A phenylalanine on a helix is the landmark of this site on ErpA, an iron-sulfur cluster insertion protein from Syntrophus. The site also takes in largely hydrophobic strands and loops bearing polar and charged residues. The binder is an antibody Fv.

Target sequence: MMILDVTEKADAAIRQFLENRTGSSTIRILRQNALGPGLAMVIDEPGEKDLTVTVRNIVFAINRDLLNKARPIRIDFVEYGGRKGFLLTSSLPTGGCG

Starting design: VH: QVQLQESGPGLVKPSETLSLTCTVSGFSVSKGDWHWVRQAPGKGLEWLGVIYRNGDTKYNTPFTSRLTISVDTSKNQFSLKLSSVTAADTAVYYCAREMASGSLHWGQGTLVTVSS VL: EIVLTQSPDFQSVTPKEKVTITCRASQSIFMNLHWYQQKPDQSPKLLIKHGFILMSGIPSRFSGSGSGTDFTLTINSLEAEDAATYYCQQAFFGLVTFGQGTKLEIK

Predicted structure:
Amino acid sequence: MMILDVTEKADAAIRQFLENRTGSSTIRILRQNALGPGLAMVIDEPGEKDLTVTVRNIVFAINRDLLNKARPIRIDFVEYGGRKGFLLTSSLPTGGCG
Amino acid sequence: QVQLQESGPGLVKPSETLSLTCTVSGFSVSKGDWHWVRQAPGKGLEWLGVIYRNGDTKYNTPFTSRLTISVDTSKNQFSLKLSSVTAADTAVYYCAREMASGSLHWGQGTLVTVSS
Amino acid sequence: EIVLTQSPDFQSVTPKEKVTITCRASQSIFMNLHWYQQKPDQSPKLLIKHGFILMSGIPSRFSGSGSGTDFTLTINSLEAEDAATYYCQQAFFGLVTFGQGTKLEIK
Repeated sequence: MMILDVTEKADAAIRQFLENRTGSSTIRILRQNALGPGLAMVIDEPGEKDLTVTVRNIVFAINRDLLNKARPIRIDFVEYGGRKGFLLTSSLPTGGCG
Repeated sequence: QVQLQESGPGLVKPSETLSLTCTVSGFSVSKGDWHWVRQAPGKGLEWLGVIYRNGDTKYNTPFTSRLTISVDTSKNQFSLKLSSVTAADTAVYYCAREMASGSLHWGQGTLVTVSS
Repeated sequence: EIVLTQSPDFQSVTPKEKVTITCRASQSIFMNLHWYQQKPDQSPKLLIKHGFILMSGIPSRFSGSGSGTDFTLTINSLEAEDAATYYCQQAFFGLVTFGQGTKLEIK
């Protein structure tokens, strides 16, 4: 079962951002806004209730309850309008009829 | 609980070398990334440099010719040497540990005055 | 080099009012910005990491928002003890920079 789908482009971009860091670096996935679908990706240690998942030797961490609500999560690195960035998509509600 | 304590002379003469030591308690110096930051009286925070756990260093550009950061694993300490000091180097000097987030865990700071 | 620019440099504020401090990065640092409070003769104290994560023991009147280049620290109802200097900081790509600081005083 696919919990976390990290594209090759995203994997390469993450590795570039980790290049200058030492030790065990973990990518932590967080919900940016409790009312919306936004996920943020930060470099941090896992939280106490996080599940860790290793994809291509990169360790990702996400709170277990959040993962259950958001799975599957896809991390891509995209170019849109001349800008490059990460795109995180998930099963979280888009905040429809609020 | 990791604790950091700066030590060294509080007064340094112009043109001499400022030398400070940070003693690390509760954590192995060999397993962390260690920073020096300073703050001149009434001024903002100024990052000086870092020594990584692999021994590599990076120094803020204005200090590349004068600054040396080193580690002594036998004493669980890391150190700063800043050569050819002037009155502009008068500041509170902080040692700090880099956390996984990139934020800093700070020592208490020590004032160093550069004066004849 | 990533430059962080804070605004305002100084603000005199009445208790119980809302205070907003901004930090702008010269290039995107995504969510990798941290906020500190520093009182006279003290080390900086971490308030918020990663733009929005409130540290344990910090009052809930403090909050942070933003991503990319534009970040905001908010004190929703200012208290007298909040008089201090506030700094933003980043270490994205392994080099550390600080904003120039924002000093808050009580009217």

Binder residues are marked HC (heavy chain) or LC (light chain), and unmarked residues belong to ErpA. Numbering runs sequentially along each chain and follows no antibody scheme. Every structure and outcome here is computed, not measured. Each trial is compared with the parent, the best design so far, which is replaced only when a variant outranks it.

Trial 1 combines HC Y52T, HC R53T and LC A91D, and predicted binding is weaker. In the parent, HC Tyr52 of CDR-H2 rests against loop residue Thr22, while HC Arg53 and LC Ala91 graze Gly23 and Arg21, respectively. The variant cannot be placed reliably on the target, and no single substitution can be blamed.

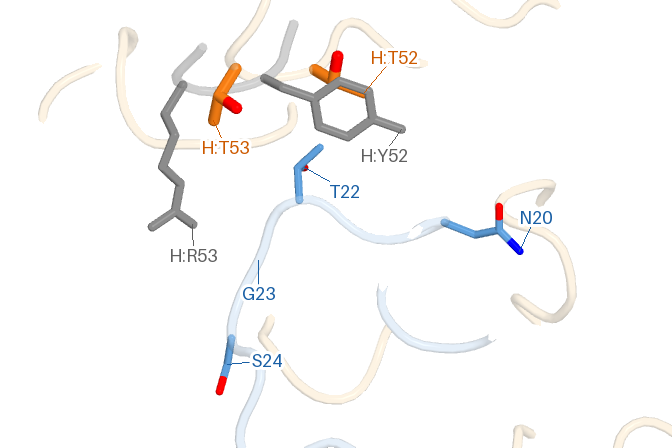
HC Y52T and HC R53T near Thr22 and Gly23, with old side chains gray, new ones orange and target residues blue. Each close-up shows one of several predicted models, with close polar atoms joined by dashes; the text counts only contacts that most of the models share.

Trial 2 makes HC A100R, LC H50V and LC F52R. The modelled interface deteriorates. HC Ala100 of CDR-H3 lies against Asp44 and Glu45 and forms a backbone hydrogen bond with Arg21. In CDR-L2, LC His50 meets Val42 and bonds to the Ile43 backbone, while LC Phe52 covers Leu30 and Gln32. No dependable arrangement emerges for the variant, perhaps because long, charged arginines fit these spots poorly.

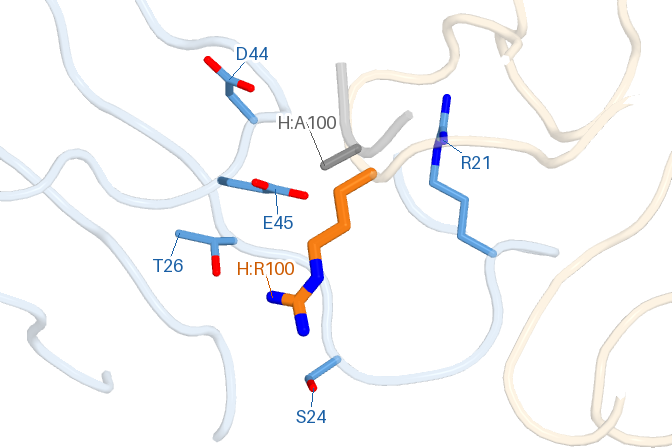
HC A100R with Arg21, Asp44 and Glu45.

Trial 3, LC F93S, leaves predicted binding about the same, so the parent stays. LC Phe93 of CDR-L3 only brushes Asn20, and serine makes no lasting contact, suggesting that the ring contributes little. The salt bridge between HC Glu98 and Arg21 also disappears, at no evident cost.

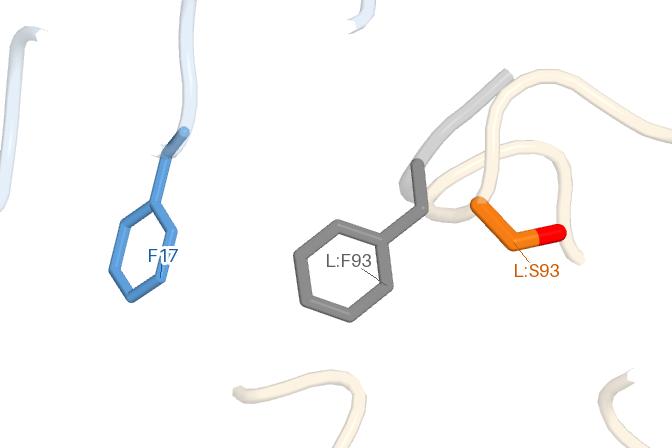
LC F93S with Phe17.

Trial 4 makes HC Y52R, and the modelled interface improves, giving a new parent. Arginine lies against Thr22 as tyrosine does, and the HC Glu98 salt bridge to Arg21 is again lost. A flexible side chain with a charged tip may suit this polar loop, but the contacts do not explain the gain.

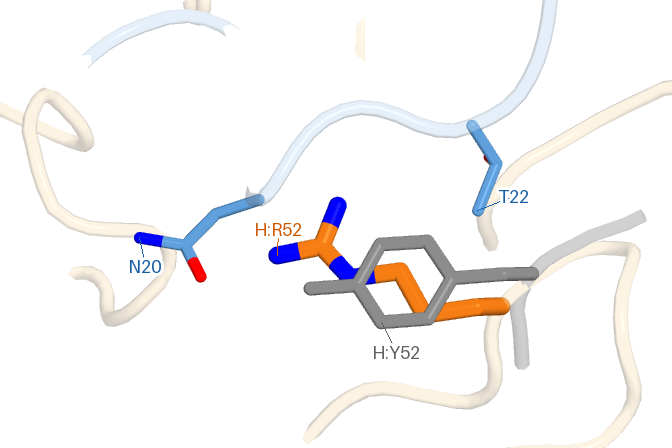
HC Y52R with Asn20 and Thr22.

Trial 5, pairing LC F30G with LC F93N, is computed to be unfavorable. LC Phe30 of CDR-L1 sits against Phe17 and Phe86, and neither new residue keeps a steady contact. LC His50 also loses a hydrogen bond to Asp44 and LC Phe52 leaves Ala40, although LC Lys49 gains packing against Asp44. Breaking up the aromatic cluster is the likeliest cause.

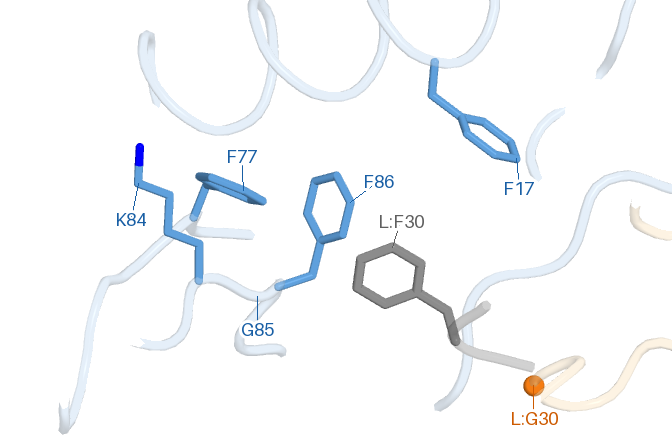
LC F30G with Phe17, Phe77 and Phe86.

In trial 6, LC H50E gives weaker predicted binding. Histidine packs against Val42 and Asp44 and hydrogen-bonds to both Asp44 and the Ile43 backbone. Glutamate keeps only the Val42 contact. Its carboxylate cannot donate a hydrogen bond and is probably repelled by Asp44.

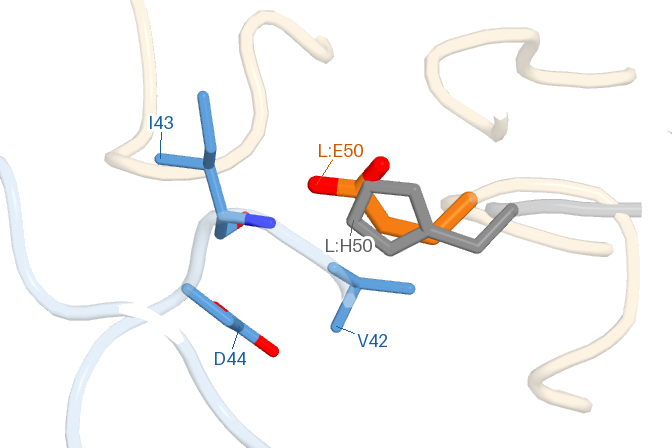
LC H50E with Val42, Ile43 and Asp44.

Trial 7 brings together HC S101A, LC I53V and LC F93N. Predicted binding is stronger, and all three carry forward. LC Asn93 turns a glancing contact with Asn20 into a backbone hydrogen bond. HC Ala101 adds a light touch on Arg21 to those on Ile43 and Asp44, the shorter LC Val53 eases off Leu30, and LC His50 loses its bond to Ile43. The new bond may help, but LC F93N also appears in unfavorable trial 5, and the credit cannot be divided.

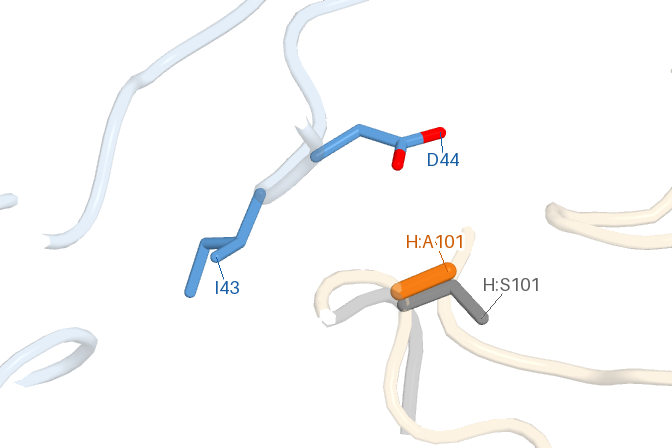
HC S101A with Ile43 and Asp44.

Trial 8 makes LC M31V and LC K49R, and the modelled interface deteriorates sharply. In the parent, LC Met31 of CDR-L1 leans on Val42 and framework residue LC Lys49 forms a salt bridge with Asp44. The variant has no trustworthy placement. Since the substitutions preserve hydrophobicity and charge, reach and shape may be what matters.

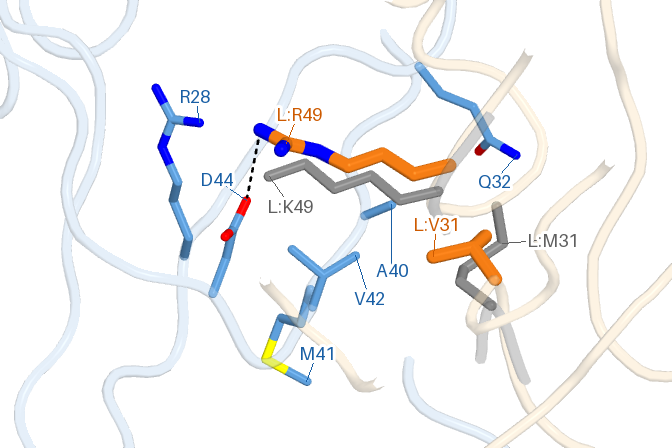
LC M31V and LC K49R with Val42 and Asp44.

With HC R52T and HC R53K, trial 9 has much weaker predicted binding. Threonine still packs against Thr22, but lysine hardly reaches it, whereas HC Arg53 both packs there and forms a hydrogen bond. LC Phe30 also comes off Phe17. Arginine's broad guanidinium group may hold this loop better, though the two substitutions are not separated.

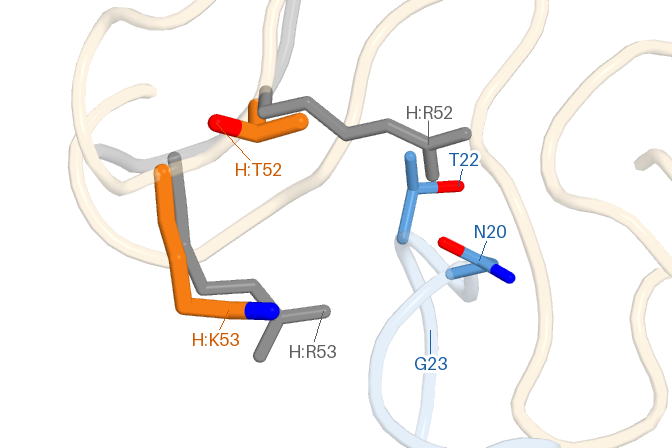
HC R52T and HC R53K with Asn20, Thr22 and Gly23.

Trial 10, LC H50F with LC F52I, is computed to be strongly unfavorable. The parent's histidine engages Val42 and Asp44, and its LC Phe52 spans Leu30, Gln32 and Ala40. The variant finds no convincing position. Plausibly, phenylalanine cannot replace the hydrogen bond to Asp44, and branched isoleucine cannot replace a flat ring.

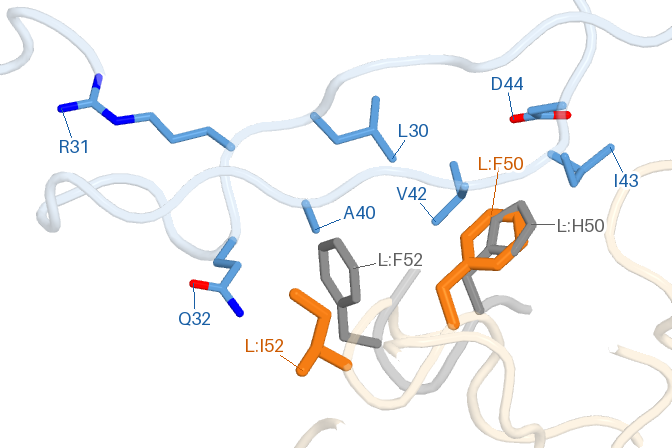
LC H50F and LC F52I with Leu30, Gln32, Val42 and Asp44.

Trial 11 combines HC D33T and LC F30R. Predicted binding is far weaker. HC Asp33 of CDR-H1 hydrogen-bonds to Thr22, which threonine merely grazes. LC Arg30 only skims Phe17, where the ring meets both Phe17 and Phe86. LC Met31 and LC Phe92 also lose Val42 and Phe17, respectively. As in trial 5, the aromatic patch appears to prefer an aromatic partner.

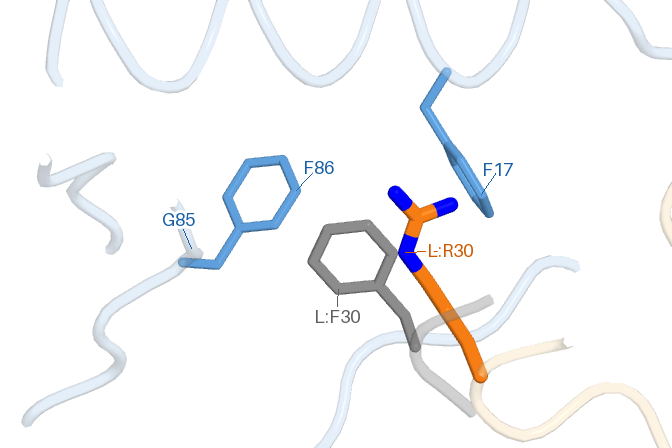
LC F30R with Phe17 and Phe86.

Trial 12 makes HC A100G alone, and the modelled interface deteriorates greatly. Alanine's packing against Asp44 and Glu45 and its backbone bond to Arg21 dwindle to a faint contact with Asp44. HC Asp33 loses its bond to Thr22 as well. The methyl group probably both fills space and restrains CDR-H3, which glycine leaves more flexible.

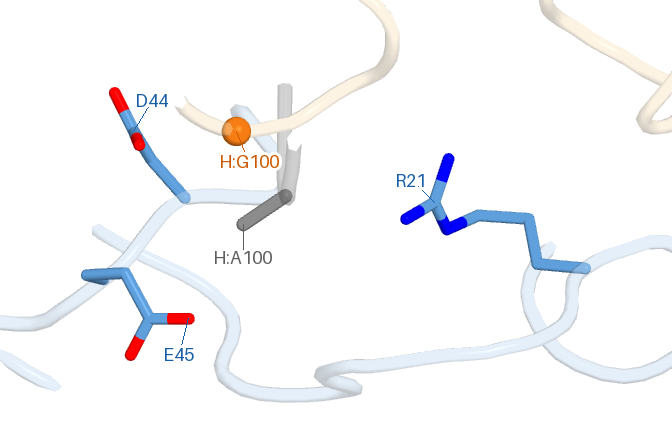
HC A100G with Arg21, Asp44 and Glu45.

In trial 13, LC F52W makes predicted binding much weaker. Tryptophan trades Leu30, Gln32 and Ala40 for Arg31, Asn33 and Ala34, with a hydrogen bond to the Arg31 backbone. Meanwhile LC Phe30 loses Phe17 and LC Met31 loses Val42. The larger ring seems to shift the light chain, so a new local bond comes at the expense of packing elsewhere.

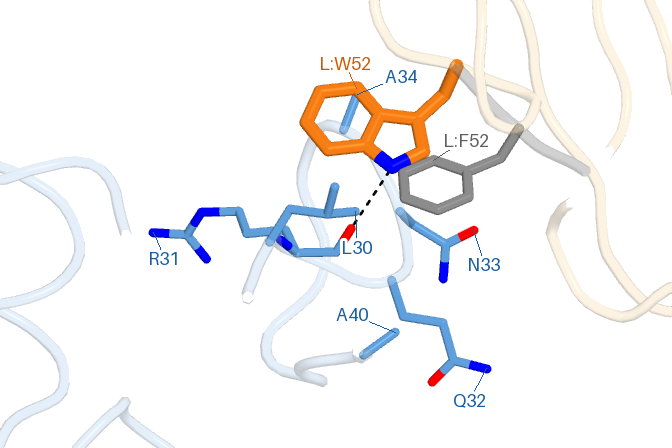
LC F52W with Leu30, Arg31, Gln32, Asn33, Ala34 and Ala40.

Trial 14 joins HC R52A, HC M99Y and HC G102E, a set computed to be highly unfavorable. In the parent, HC Arg52 rests on Thr22, while HC Met99 and HC Gly102 of CDR-H3 just reach Arg21. The variant's placement is too uncertain to read. Lost packing and crowding near Arg21 are both possible.

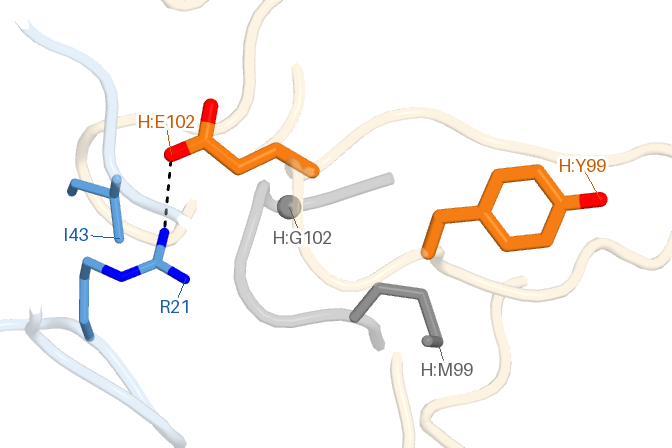
HC M99Y and HC G102E with Arg21 and Ile43.

Trial 15 makes HC D33E and HC A100N, and predicted binding is far weaker. Both substitutions enlarge residues that already meet the target, HC Asp33 at Thr22 and HC Ala100 at Arg21, Asp44 and Glu45. No reliable complex results, which may mean these loops leave little spare room.

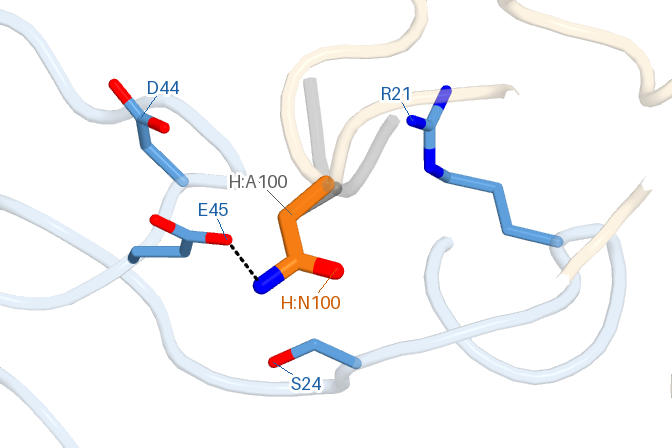
HC A100N with Arg21, Asp44 and Glu45.

Trial 16 pairs LC M31Y with LC N32S. The modelled interface improves, and this variant becomes the parent. Tyrosine keeps methionine's contact with Val42, adds Ala40 and hydrogen-bonds to Gln32. A ring with a hydroxyl plausibly suits a hydrophobic surface with a polar edge. Neither residue at LC position 32 makes steady contact, though an indirect contribution cannot be excluded.

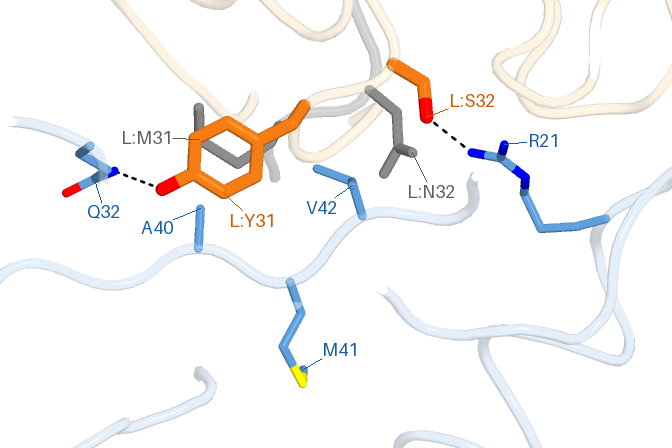
LC M31Y and LC N32S with Gln32, Ala40 and Val42.

Trial 17, LC Y31S with LC F52N, is computed to be very unfavorable. The parent's two rings together cover Leu30, Gln32, Ala40 and Val42, and without them the binder has no well-defined position. Small polar side chains presumably cannot cover these strands.

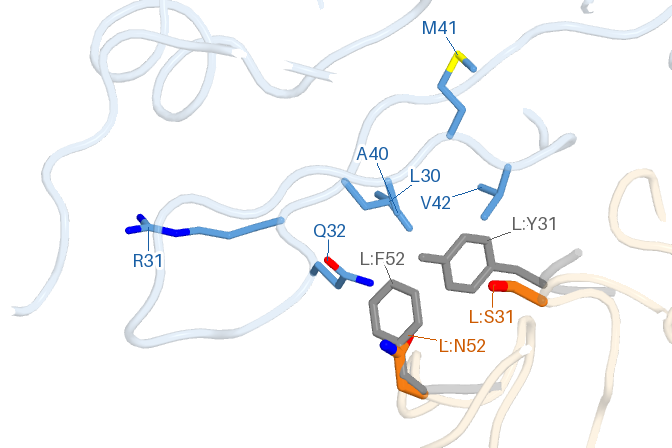
LC Y31S and LC F52N with Leu30, Gln32, Ala40 and Val42.

Trial 18 makes LC S32T and LC F92Q, and the modelled interface deteriorates markedly. LC Phe92 of CDR-L3 packs against Phe17, whereas glutamine only brushes Phe17 and Arg21. LC Thr32 gains a contact with Phe17 that serine lacks, while HC Ala100 loses Glu45. Threonine apparently cannot make up for the missing ring.

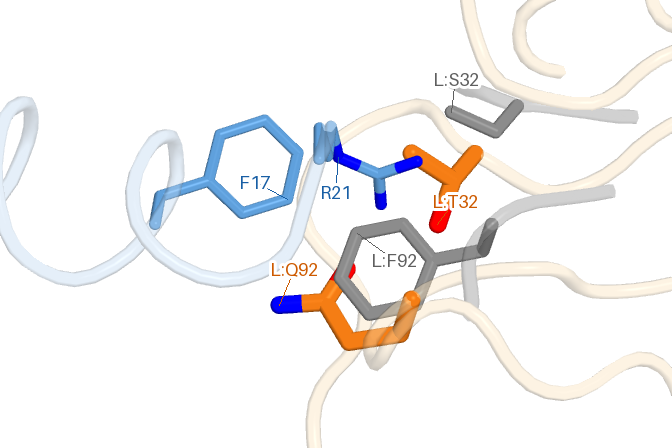
LC S32T and LC F92Q with Phe17 and Arg21.

The best design overall is that of trial 16, carrying HC Y52R, HC S101A, LC M31Y, LC N32S, LC I53V and LC F93N. Its predicted binding is much stronger than that of the start, and its interface is modelled with moderate confidence.

Final design: VH: QVQLQESGPGLVKPSETLSLTCTVSGFSVSKGDWHWVRQAPGKGLEWLGVIRRNGDTKYNTPFTSRLTISVDTSKNQFSLKLSSVTAADTAVYYCAREMAAGSLHWGQGTLVTVSS VL: EIVLTQSPDFQSVTPKEKVTITCRASQSIFYSLHWYQQKPDQSPKLLIKHGFVLMSGIPSRFSGSGSGTDFTLTINSLEAEDAATYYCQQAFNGLVTFGQGTKLEIK

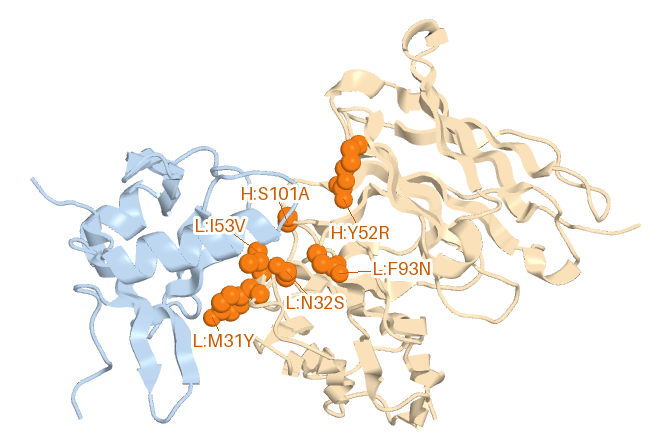
The whole final complex, with ErpA pale blue, the binder pale orange and side chains that differ from the start as orange spheres.

Against this target, the predictions favor an aromatic light-chain surface: LC Phe30 and LC Phe92 on Phe17, the former also reaching Phe86, and LC Tyr31 and LC Phe52 across Leu30, Gln32, Ala40 and Val42. At Asp44 they favor a positive charge and a hydrogen-bonding ring, supplied by LC Lys49 and LC His50. On the heavy chain they favor small HC Ala100 against Asp44 and Glu45, and HC Arg52 against Thr22.

The clearest things to avoid, each tested alone, are glutamate at LC position 50, tryptophan at LC position 52 and glycine at HC position 100. With less certainty, the combined substitutions argue against enlarging HC Ala100, replacing the contacting rings with small or polar residues, and assuming that a similar residue can stand in for HC Asp33, HC Arg53 or LC Lys49.